# Fitting an antibody around a target tryptophan

A tryptophan on one of the target's strands sits where the two chains of this antibody Fv meet, touched by both VH and VL. The target is a bacterial protein annotated as containing an AMP-activated protein kinase glycogen-binding domain.

Target: MATHNAGKKKVVFSCKANPGDEVFIAGSFNDWEPAAIPLVDEKGDGNFQKTLFLPKGRHEYKFVINGVWSLDTSCPEWTSNGMGSLNSVIDVQ

Starting antibody: VH: EVKLQESGGGLVQPGGSLKLSCATSGFTFDEHAMYWVRQTPEKRLEWVAYISNDGGYTYYPDTVKGRFTISRDNAKNTLYLQMSRLKSEDTAMYYCARVLQYFFLGYWGQGTTVTVSS VL: DIVLTQSPSSLSASLGDTITITCHASQNVEQLLSWYQQKPGNIPKLLIYKTSTLQTGVPSRFSGSGSGTGFTLTISSLQPEDIATYYCQQGFSLSVTFGGGTKLEIK

The two are predicted to dock like this:
């Protein structure tokens, strides 16, 4: 309980990339800090994962793959982040 | 108040080495990625190194890869740039910079001048 | 590398004028573009990030717009303290790149 807040939910993020890639996630939940939350490819097969505990509600996010911002194409929902791009959205129930 | 202060610049001959330091205060250092960016005598701005929050990931442009090494000591709130095999093209004002969001450089140090000449 | 081309390279304007500076990216950088002000003898200072968001303390006479490959910095009601060189920067890749700068003088 020490670092885990009540009302947060477990969310597993997955990103398909190449084995050996460097993958991070960033979003509204960490003020878009690009290199704080790495994903791990435990099997070496290009399936990168990270579990976060997020408050209920809507969160916008992207992956950072080899230093380039990328949309989560496996996410069923997107929102415009202004002109010219989309952020992935997850609504934590 | 966010503060960044570089030191360690100076005059050095081609092929020489220097180690730059950037002392930081006013923010939680280990929560932010950091850059070294230089400004040439022609006033061009170019990145020369990037380091992740915990120091586990470092990146360099090809122009300095293999010659420059970025590192950080999060216990001392200090960023470093080890430069070796310096060339005249490395002559510049060197800034440390803290990432804001994405890859934007929200806060810049005062700079330290490196001059590489014979 | 993502090349940023600023235009004009220099300009001279009168107090109270509105001016625009453009930045063209060689590829789509979405909205991930920032602007910096460097006054003579000083360090660069972030003015605008994510195309249009003003950094704390920046006067509202500064504004930014654009997306993709084309971006504009607008300075309205020019003041004497606006004498500076202005740089755009893309934050789309960690291999950040800067425009060549636009030197603003006030006549």
């Amino acid at each position: 309980m020490a670092t885990h807040n009540a009302g947060k939910k477990k969310v597993v993020f997955s990103c398909k990339a190449n084995p050996g890639d460097e993958v991070f996630i960033a979003g509204s939940f960490n003020d878009w800090e690009p290199a704080a939350i790495p994903l791990v490819d435990e099997k070496g097969d290009g399936n990168f994962q990270k579990t976060l505990f997020l408050p209920k509600g809507r969160h916008e996010y992207k992956f950072v793959i080899n230093g380039v911002w990328s949309l989560d194409t496996s996410c069923p929902e997107w929102t415009s982040n202004g002109m010219g791009s989309l952020n992935s959205v997850i609504d934590v129930q | 108040e966010v503060k960044l202060q570089e030191s360690g610049g100076g005059l050095v001959q081609p092929g020489g080495s220097l180690k730059l330091s950037c002392a930081t205060s006013g923010f939680t250092f280990d929560e932010h990625a950091m850059y070294w960016v230089r400004q040439t005598p022609e006033k061009r701005l170019e990145w020369v190194a990037y380091i992740s929050n915990d120091g586990g990931y470092t990146y360099y442009p090809d122009t300095v890869k293999g010659r420059f090494t970025i590192s950080r000591d999060n216990a001392k709130n200090t960023l470093y740039l080890q430069m070796s095999r310096l060339k005249s093209e490395d002559t510049a004002m060197y800034y440390c910079a803290r990432v804001l969001q994405y890859f934007f450089l929200g806060y810049w140090g005062q700079g330290t001048t490196v001059t590489v000449s014979s | 590398d993502i090349v940023l081309t600023q235009s004009p390279s220099s300009l001279s304007a009168s107090l109270g004028d509105t001016i625009t500076i453009t930045c063209h990216a060689s590829q789509n950088v979405e909205q991930l573009l920032s602007w910096y002000q460097q006054k003579p003898g000083n360090i660069p200072k972030l003015l605008i990030y994510k195309t249009s968001t003003l950094q704390t303390g920046v006067p509202s006479r500064f504004s930014g717009s654009g997306s993709g490959t084309g971006f504009t910095l607008t300075i309205s009601s020019l003041q004497p303290e606006d004498i500076a060189t202005y740089y755009c920067q893309q934050g789309f890749s960690l291999s950040v790149t800067f425009g060549g700068g636009t030197k603003l003088e006030i006549k």

That tryptophan is W69. In the starting complex, VH also covers the target loop from D31 to A36 and reaches E22 and F24, while VL meets K62, G67, V68, M83 and S85.

All structures and outcomes here are computed, and none is confirmed by experiment. Each mutant is compared with the parent, the best design so far. Antibody residues are labelled VH or VL and numbered sequentially along each chain; residues without a chain label belong to the target.

## 1. VH S52N

Should we expect VH S52N to keep, gain or lose binding?

Result: It is predicted to gain binding.

In CDR-H2, serine only grazes A35. Asparagine rests against A35 and hydrogen bonds to its backbone, so the slightly longer polar side chain seems to bridge a gap. This mutant becomes the parent.

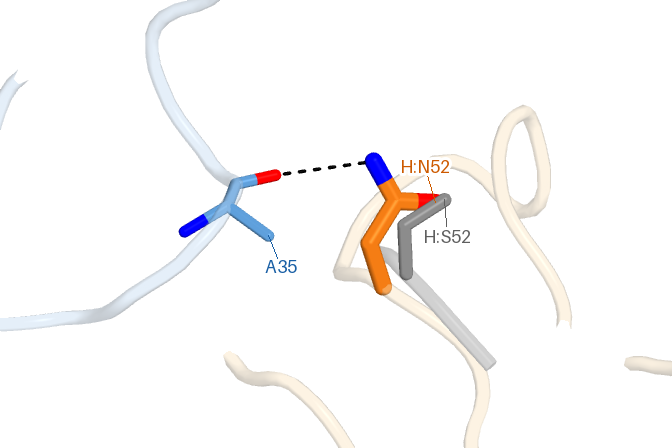
VH S52N beside A35, with the old side chain in gray, the new one in orange and the target in blue. The close-ups each come from a single predicted structure, whose polar contacts are dashed; the text goes by what most predictions agree on, which may be fewer bonds.

## 2. VL L94K

Does VL L94K enhance binding?

Result: No, predicted binding falls sharply.

This CDR-L3 leucine lies against G67, backbone bonded to backbone. Lysine keeps both contacts and adds a hydrogen bond to the N66 backbone, but nearby VL F92 loses its backbone bond with W69. The charged replacement may unsettle the loop at a cost the new bond cannot repay. Leucine stays.

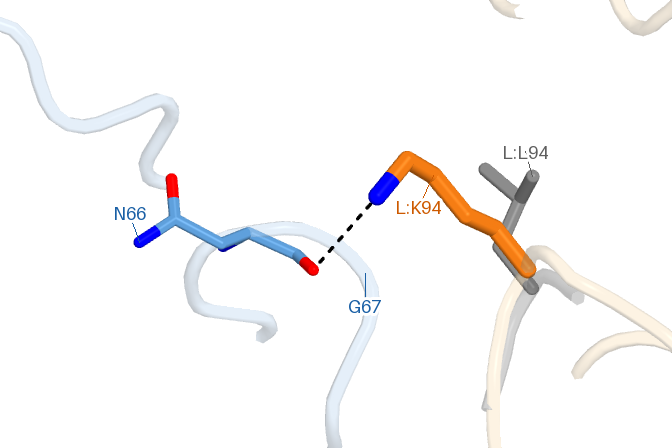
VL L94K with target residues N66 and G67.

## 3. VH V99T

Imagine the parent changed only by VH V99T. How would its affinity compare?

Result: The modelled affinity is lower.

Valine in CDR-H3 sits against P34. Threonine loses that contact and only brushes E33. The two side chains are similar in shape, which suggests that the proline ring prefers a methyl neighbour to a hydroxyl. The parent keeps valine.

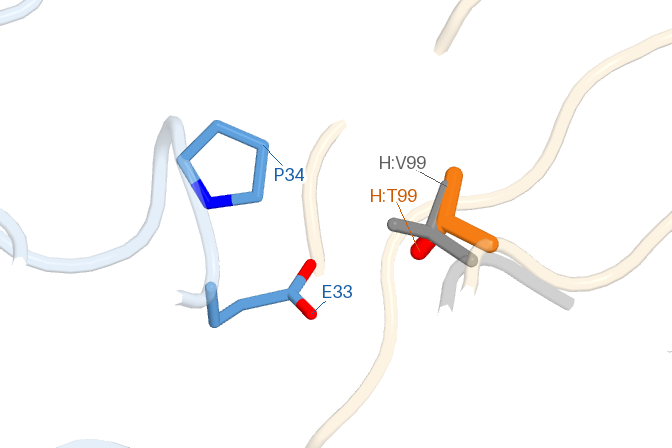
VH V99T with target residues E33 and P34.

## 4. VH L100N

Is VH L100N worth making for tighter binding?

Result: No, it is expected to bind worse.

This CDR-H3 leucine only skims D31 and E33, and asparagine makes no lasting target contact. So small a change hardly explains the loss, though leucine may help support the loop's shape. It is retained.

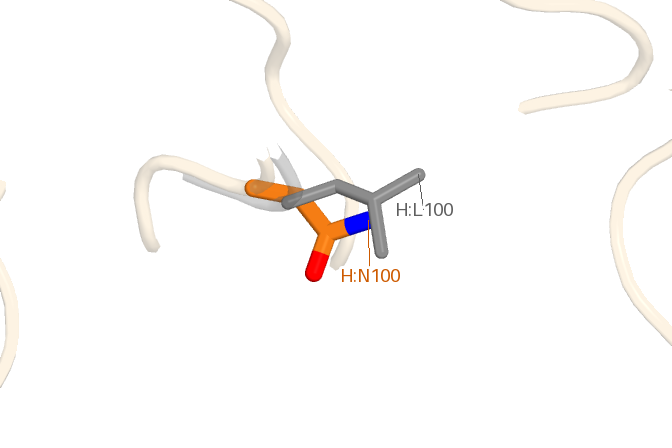
VH L100N, with no target residue close enough to be drawn.

## 5. VH A33G

How does VH A33G alter the interaction?

Result: The predicted interaction is stronger.

This CDR-H1 position hydrogen bonds to E33 through its backbone both before and after the replacement, so the contacts do not account for the gain. Removing the methyl might ease the fit against the target loop. Glycine joins VH N52 in the parent.

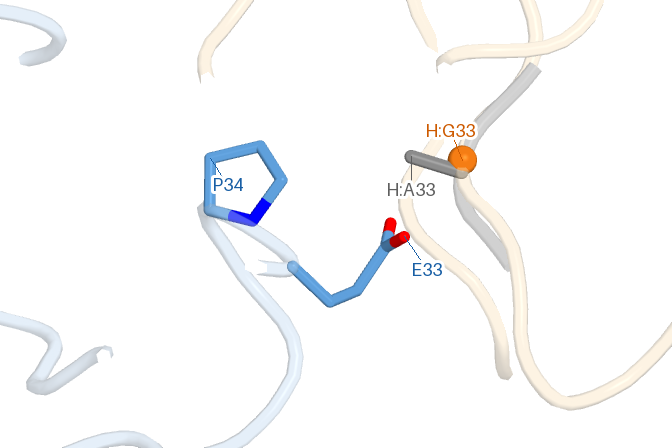
VH A33G with target residues E33 and P34.

## 6. VL V96I

A colleague thinks VL V96I binds more poorly than the parent. Is that so?

Result: No, computed binding is comparable.

Neither valine nor isoleucine makes a persistent target contact from this CDR-L3 position. The extra carbon appears to be tolerated without adding anything, and the parent is unchanged.

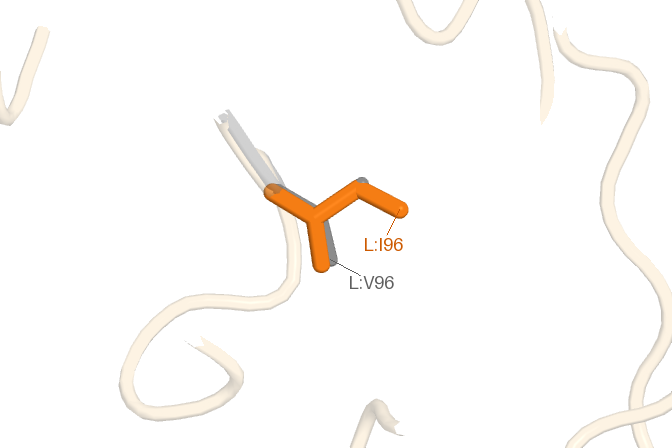
VL V96I, with no target residue near enough to be shown.

## 7. VH Y102T

Is VH Y102T likely to keep, gain or lose binding?

Result: It is predicted to lose binding.

This CDR-H3 tyrosine touches both W32 and W69, and its backbone bonds with that of W32. Threonine keeps the bond and the W69 contact but no longer lies against W32. A new hydrogen bond from the VL G91 backbone to W69 does not compensate. Spanning both tryptophans probably takes a large side chain, and tyrosine stays.

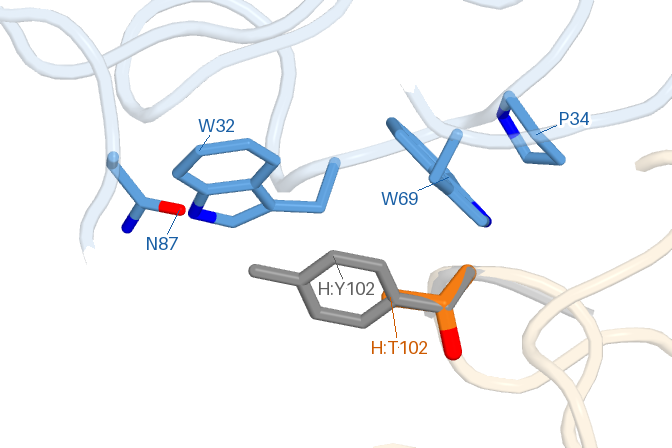
VH Y102T with target residues W32, P34, W69 and N87.

## 8. VH Y57K

Does VH Y57K strengthen binding?

Result: No, predicted binding is about the same.

In the parent, this CDR-H2 tyrosine lies across E22, F24 and P38. Lysine stays against E22 and forms a salt bridge with it, but gives up F24 and P38. The charge pair seems to offset the lost surface, and the replacement is not kept.

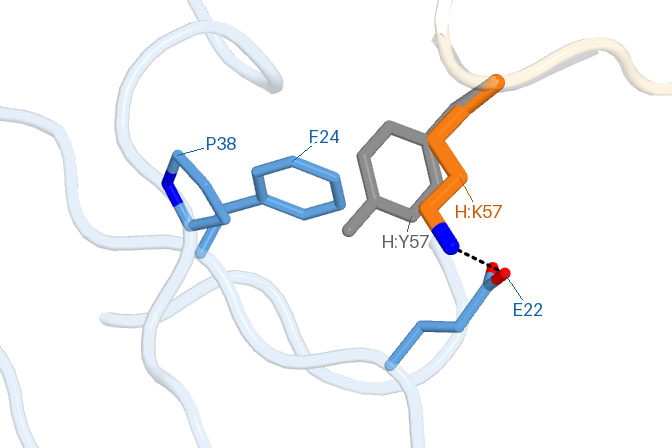
VH Y57K with target residues E22, F24 and P38.

## 9. VH Y57R

Suppose the only difference from the parent is VH Y57R. Where would its affinity stand?

Result: The modelled affinity is roughly unchanged.

Arginine also forms a salt bridge with E22. It preserves tyrosine's contact with F24, though not with P38. This position apparently accepts either an aromatic ring or a long positive side chain, and the parent keeps tyrosine.

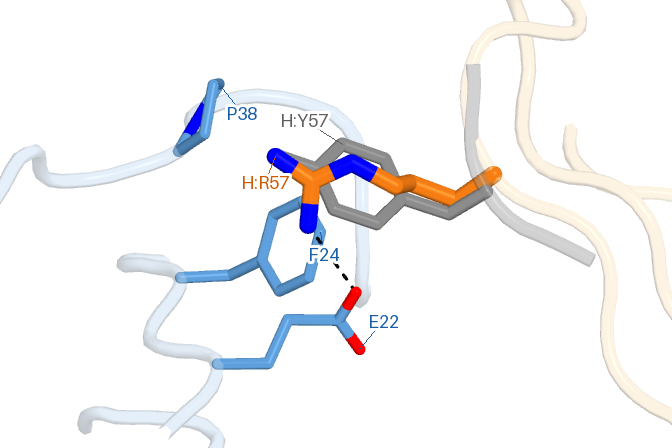
VH Y57R with target residues E22, F24 and P38.

## 10. VH N52Y

If the goal is tighter binding, is VH N52Y worth synthesizing?

Result: No, it is expected to bind far worse.

Tyrosine touches A35 and reaches F24, but lacks asparagine's hydrogen bond to the A35 backbone. VH Y57 also comes away from P38, and VH V99 from P34. Serine lacked that bond too, so the severity here may reflect a bulky ring displacing its neighbours. Asparagine remains.

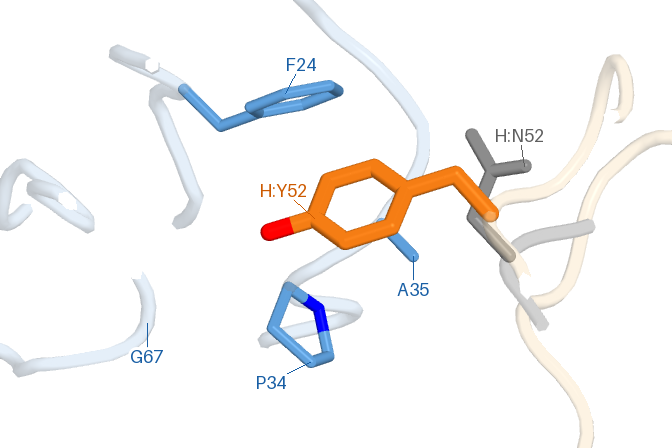
VH N52Y with target residues F24, P34, A35 and G67.

## 11. VH F103W

What does VH F103W do to the interaction?

Result: It leaves the predicted interaction essentially unaltered.

In the parent, this CDR-H3 phenylalanine nestles among P34, V64 and W69. Tryptophan keeps P34 and W69 but trades V64 for G67, hydrogen bonding to its backbone. Either aromatic seems to suit this largely nonpolar patch, and phenylalanine is kept.

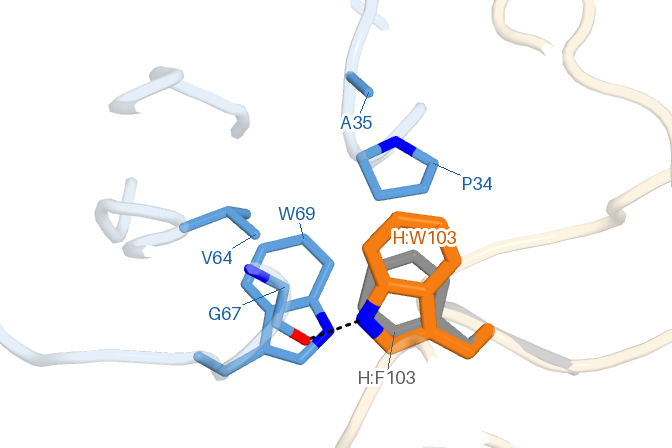
VH F103W with target residues P34, A35, V64, G67 and W69.

## 12. VL Q31G

Is a colleague right to suspect that VL Q31G weakens binding?

Result: No, it is predicted to bind more strongly.

Glutamine in CDR-L1 leans on M83 and hydrogen bonds to its backbone, whereas glycine has only a glancing contact with M83. Meanwhile, VL F92 gains side-chain contact with W69. Losing the glutamine may let VL settle better around the tryptophan, outweighing the lost bond. This mutant becomes the parent.

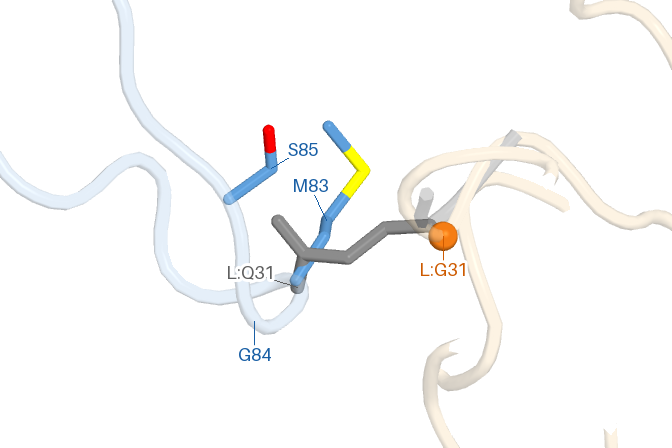
VL Q31G with target residues M83, G84 and S85.

## 13. VL F92Y

Would VL F92Y be expected to keep, gain or lose binding?

Result: It is predicted to keep it.

Both rings lie against V68 and W69 from CDR-L3, and both residues pair their backbone with that of W69. The added hydroxyl finds no target partner, which probably explains the even outcome. Phenylalanine stays.

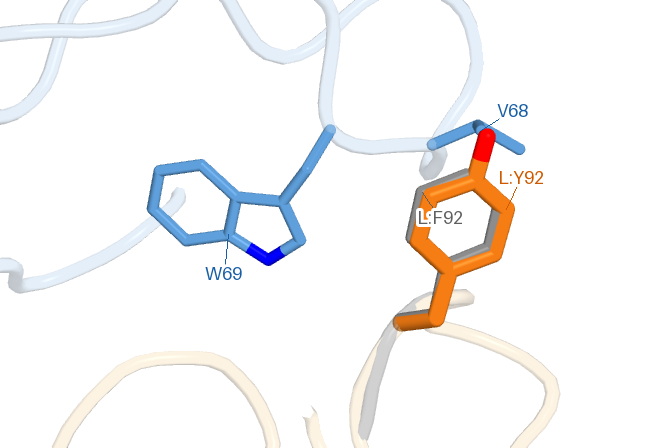
VL F92Y with target residues V68 and W69.

## 14. VH Y102T

With VL G31 now in the parent, does VH Y102T enhance binding?

Result: No, it reduces predicted binding.

As before, threonine keeps the backbone bond with W32 and touches W69, but loses the side-chain contact with W32. The VL G91 bond to W69 reappears and again falls short. The repeat supports a role for the ring, and tyrosine is retained.

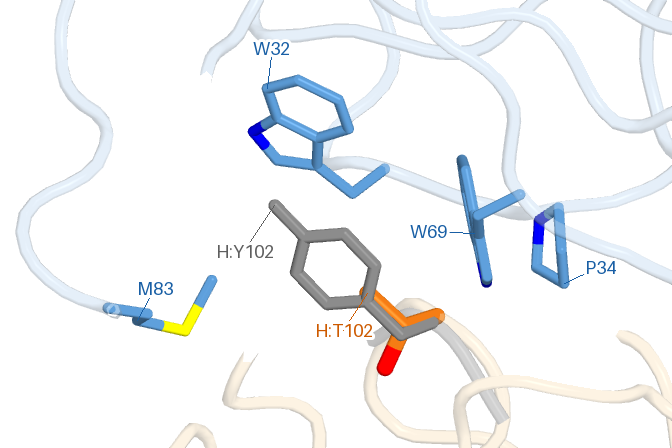
VH Y102T with target residues W32, P34, W69 and M83.

## 15. VH Y59G

Picture the parent with just VH Y59G. How would the two compare?

Result: Their computed affinities are comparable.

This CDR-H2 tyrosine touches E22 and hydrogen bonds to it. Glycine has no stable target contact, and VH Y50 loses touch with A35 as well. These contacts apparently contribute little overall, but removing them brings no gain, so the parent stands.

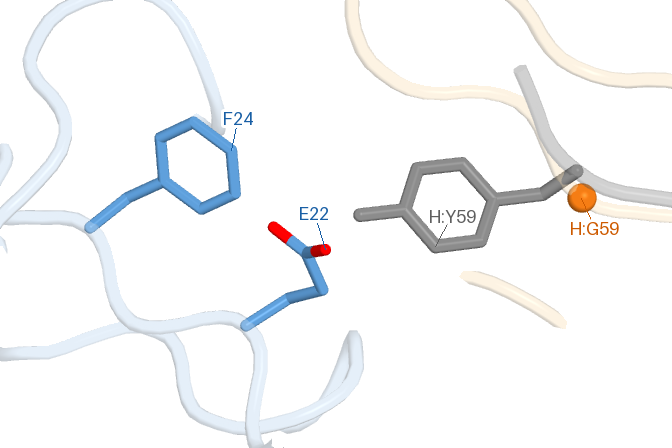
VH Y59G with target residues E22 and F24.

## The best design

The best design carries VH S52N, VH A33G and VL Q31G. It is predicted to bind far better than the starting antibody, and its interface is modelled with confidence.

Final antibody: VH: EVKLQESGGGLVQPGGSLKLSCATSGFTFDEHGMYWVRQTPEKRLEWVAYINNDGGYTYYPDTVKGRFTISRDNAKNTLYLQMSRLKSEDTAMYYCARVLQYFFLGYWGQGTTVTVSS VL: DIVLTQSPSSLSASLGDTITITCHASQNVEGLLSWYQQKPGNIPKLLIYKTSTLQTGVPSRFSGSGSGTGFTLTISSLQPEDIATYYCQQGFSLSVTFGGGTKLEIK

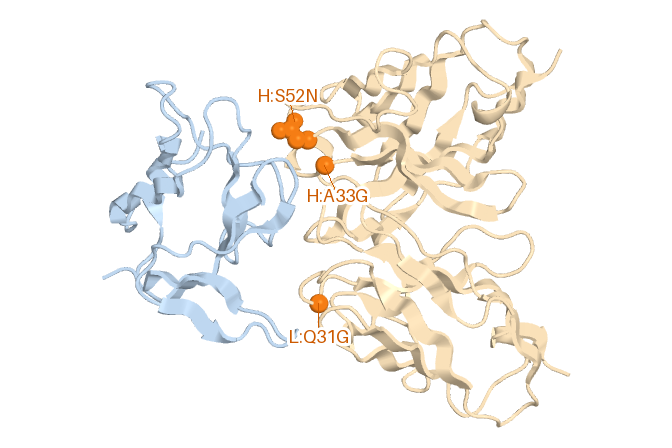
The whole final complex, with the target in pale blue, the antibody in pale orange and the side chains that differ from the start as orange spheres.

## What this target wants

The predictions favor aromatic and nonpolar cover over W32, P34 and W69. That means tyrosine at VH 102, valine at VH 99, phenylalanine or tryptophan at VH 103, and phenylalanine or tyrosine at VL 92. Leucine is preferred at VL 94, beside G67, and at VH 100, despite its scant contact.

Around that core, they favor compact residues: asparagine at VH 52 to reach the A35 backbone, and glycine at VH 33 and VL 31. The edge near E22 is more forgiving, accepting tyrosine, lysine or arginine at VH 57 and even glycine at VH 59. VL E30 forms a salt bridge with K62, but its importance is untested.

The predictions argue most strongly against a bulky ring at VH 52 and lysine at VL 94, and also against small polar replacements at VH 99, 100 and 102. An added hydrogen bond or salt bridge is best judged alongside the contacts that disappear with it.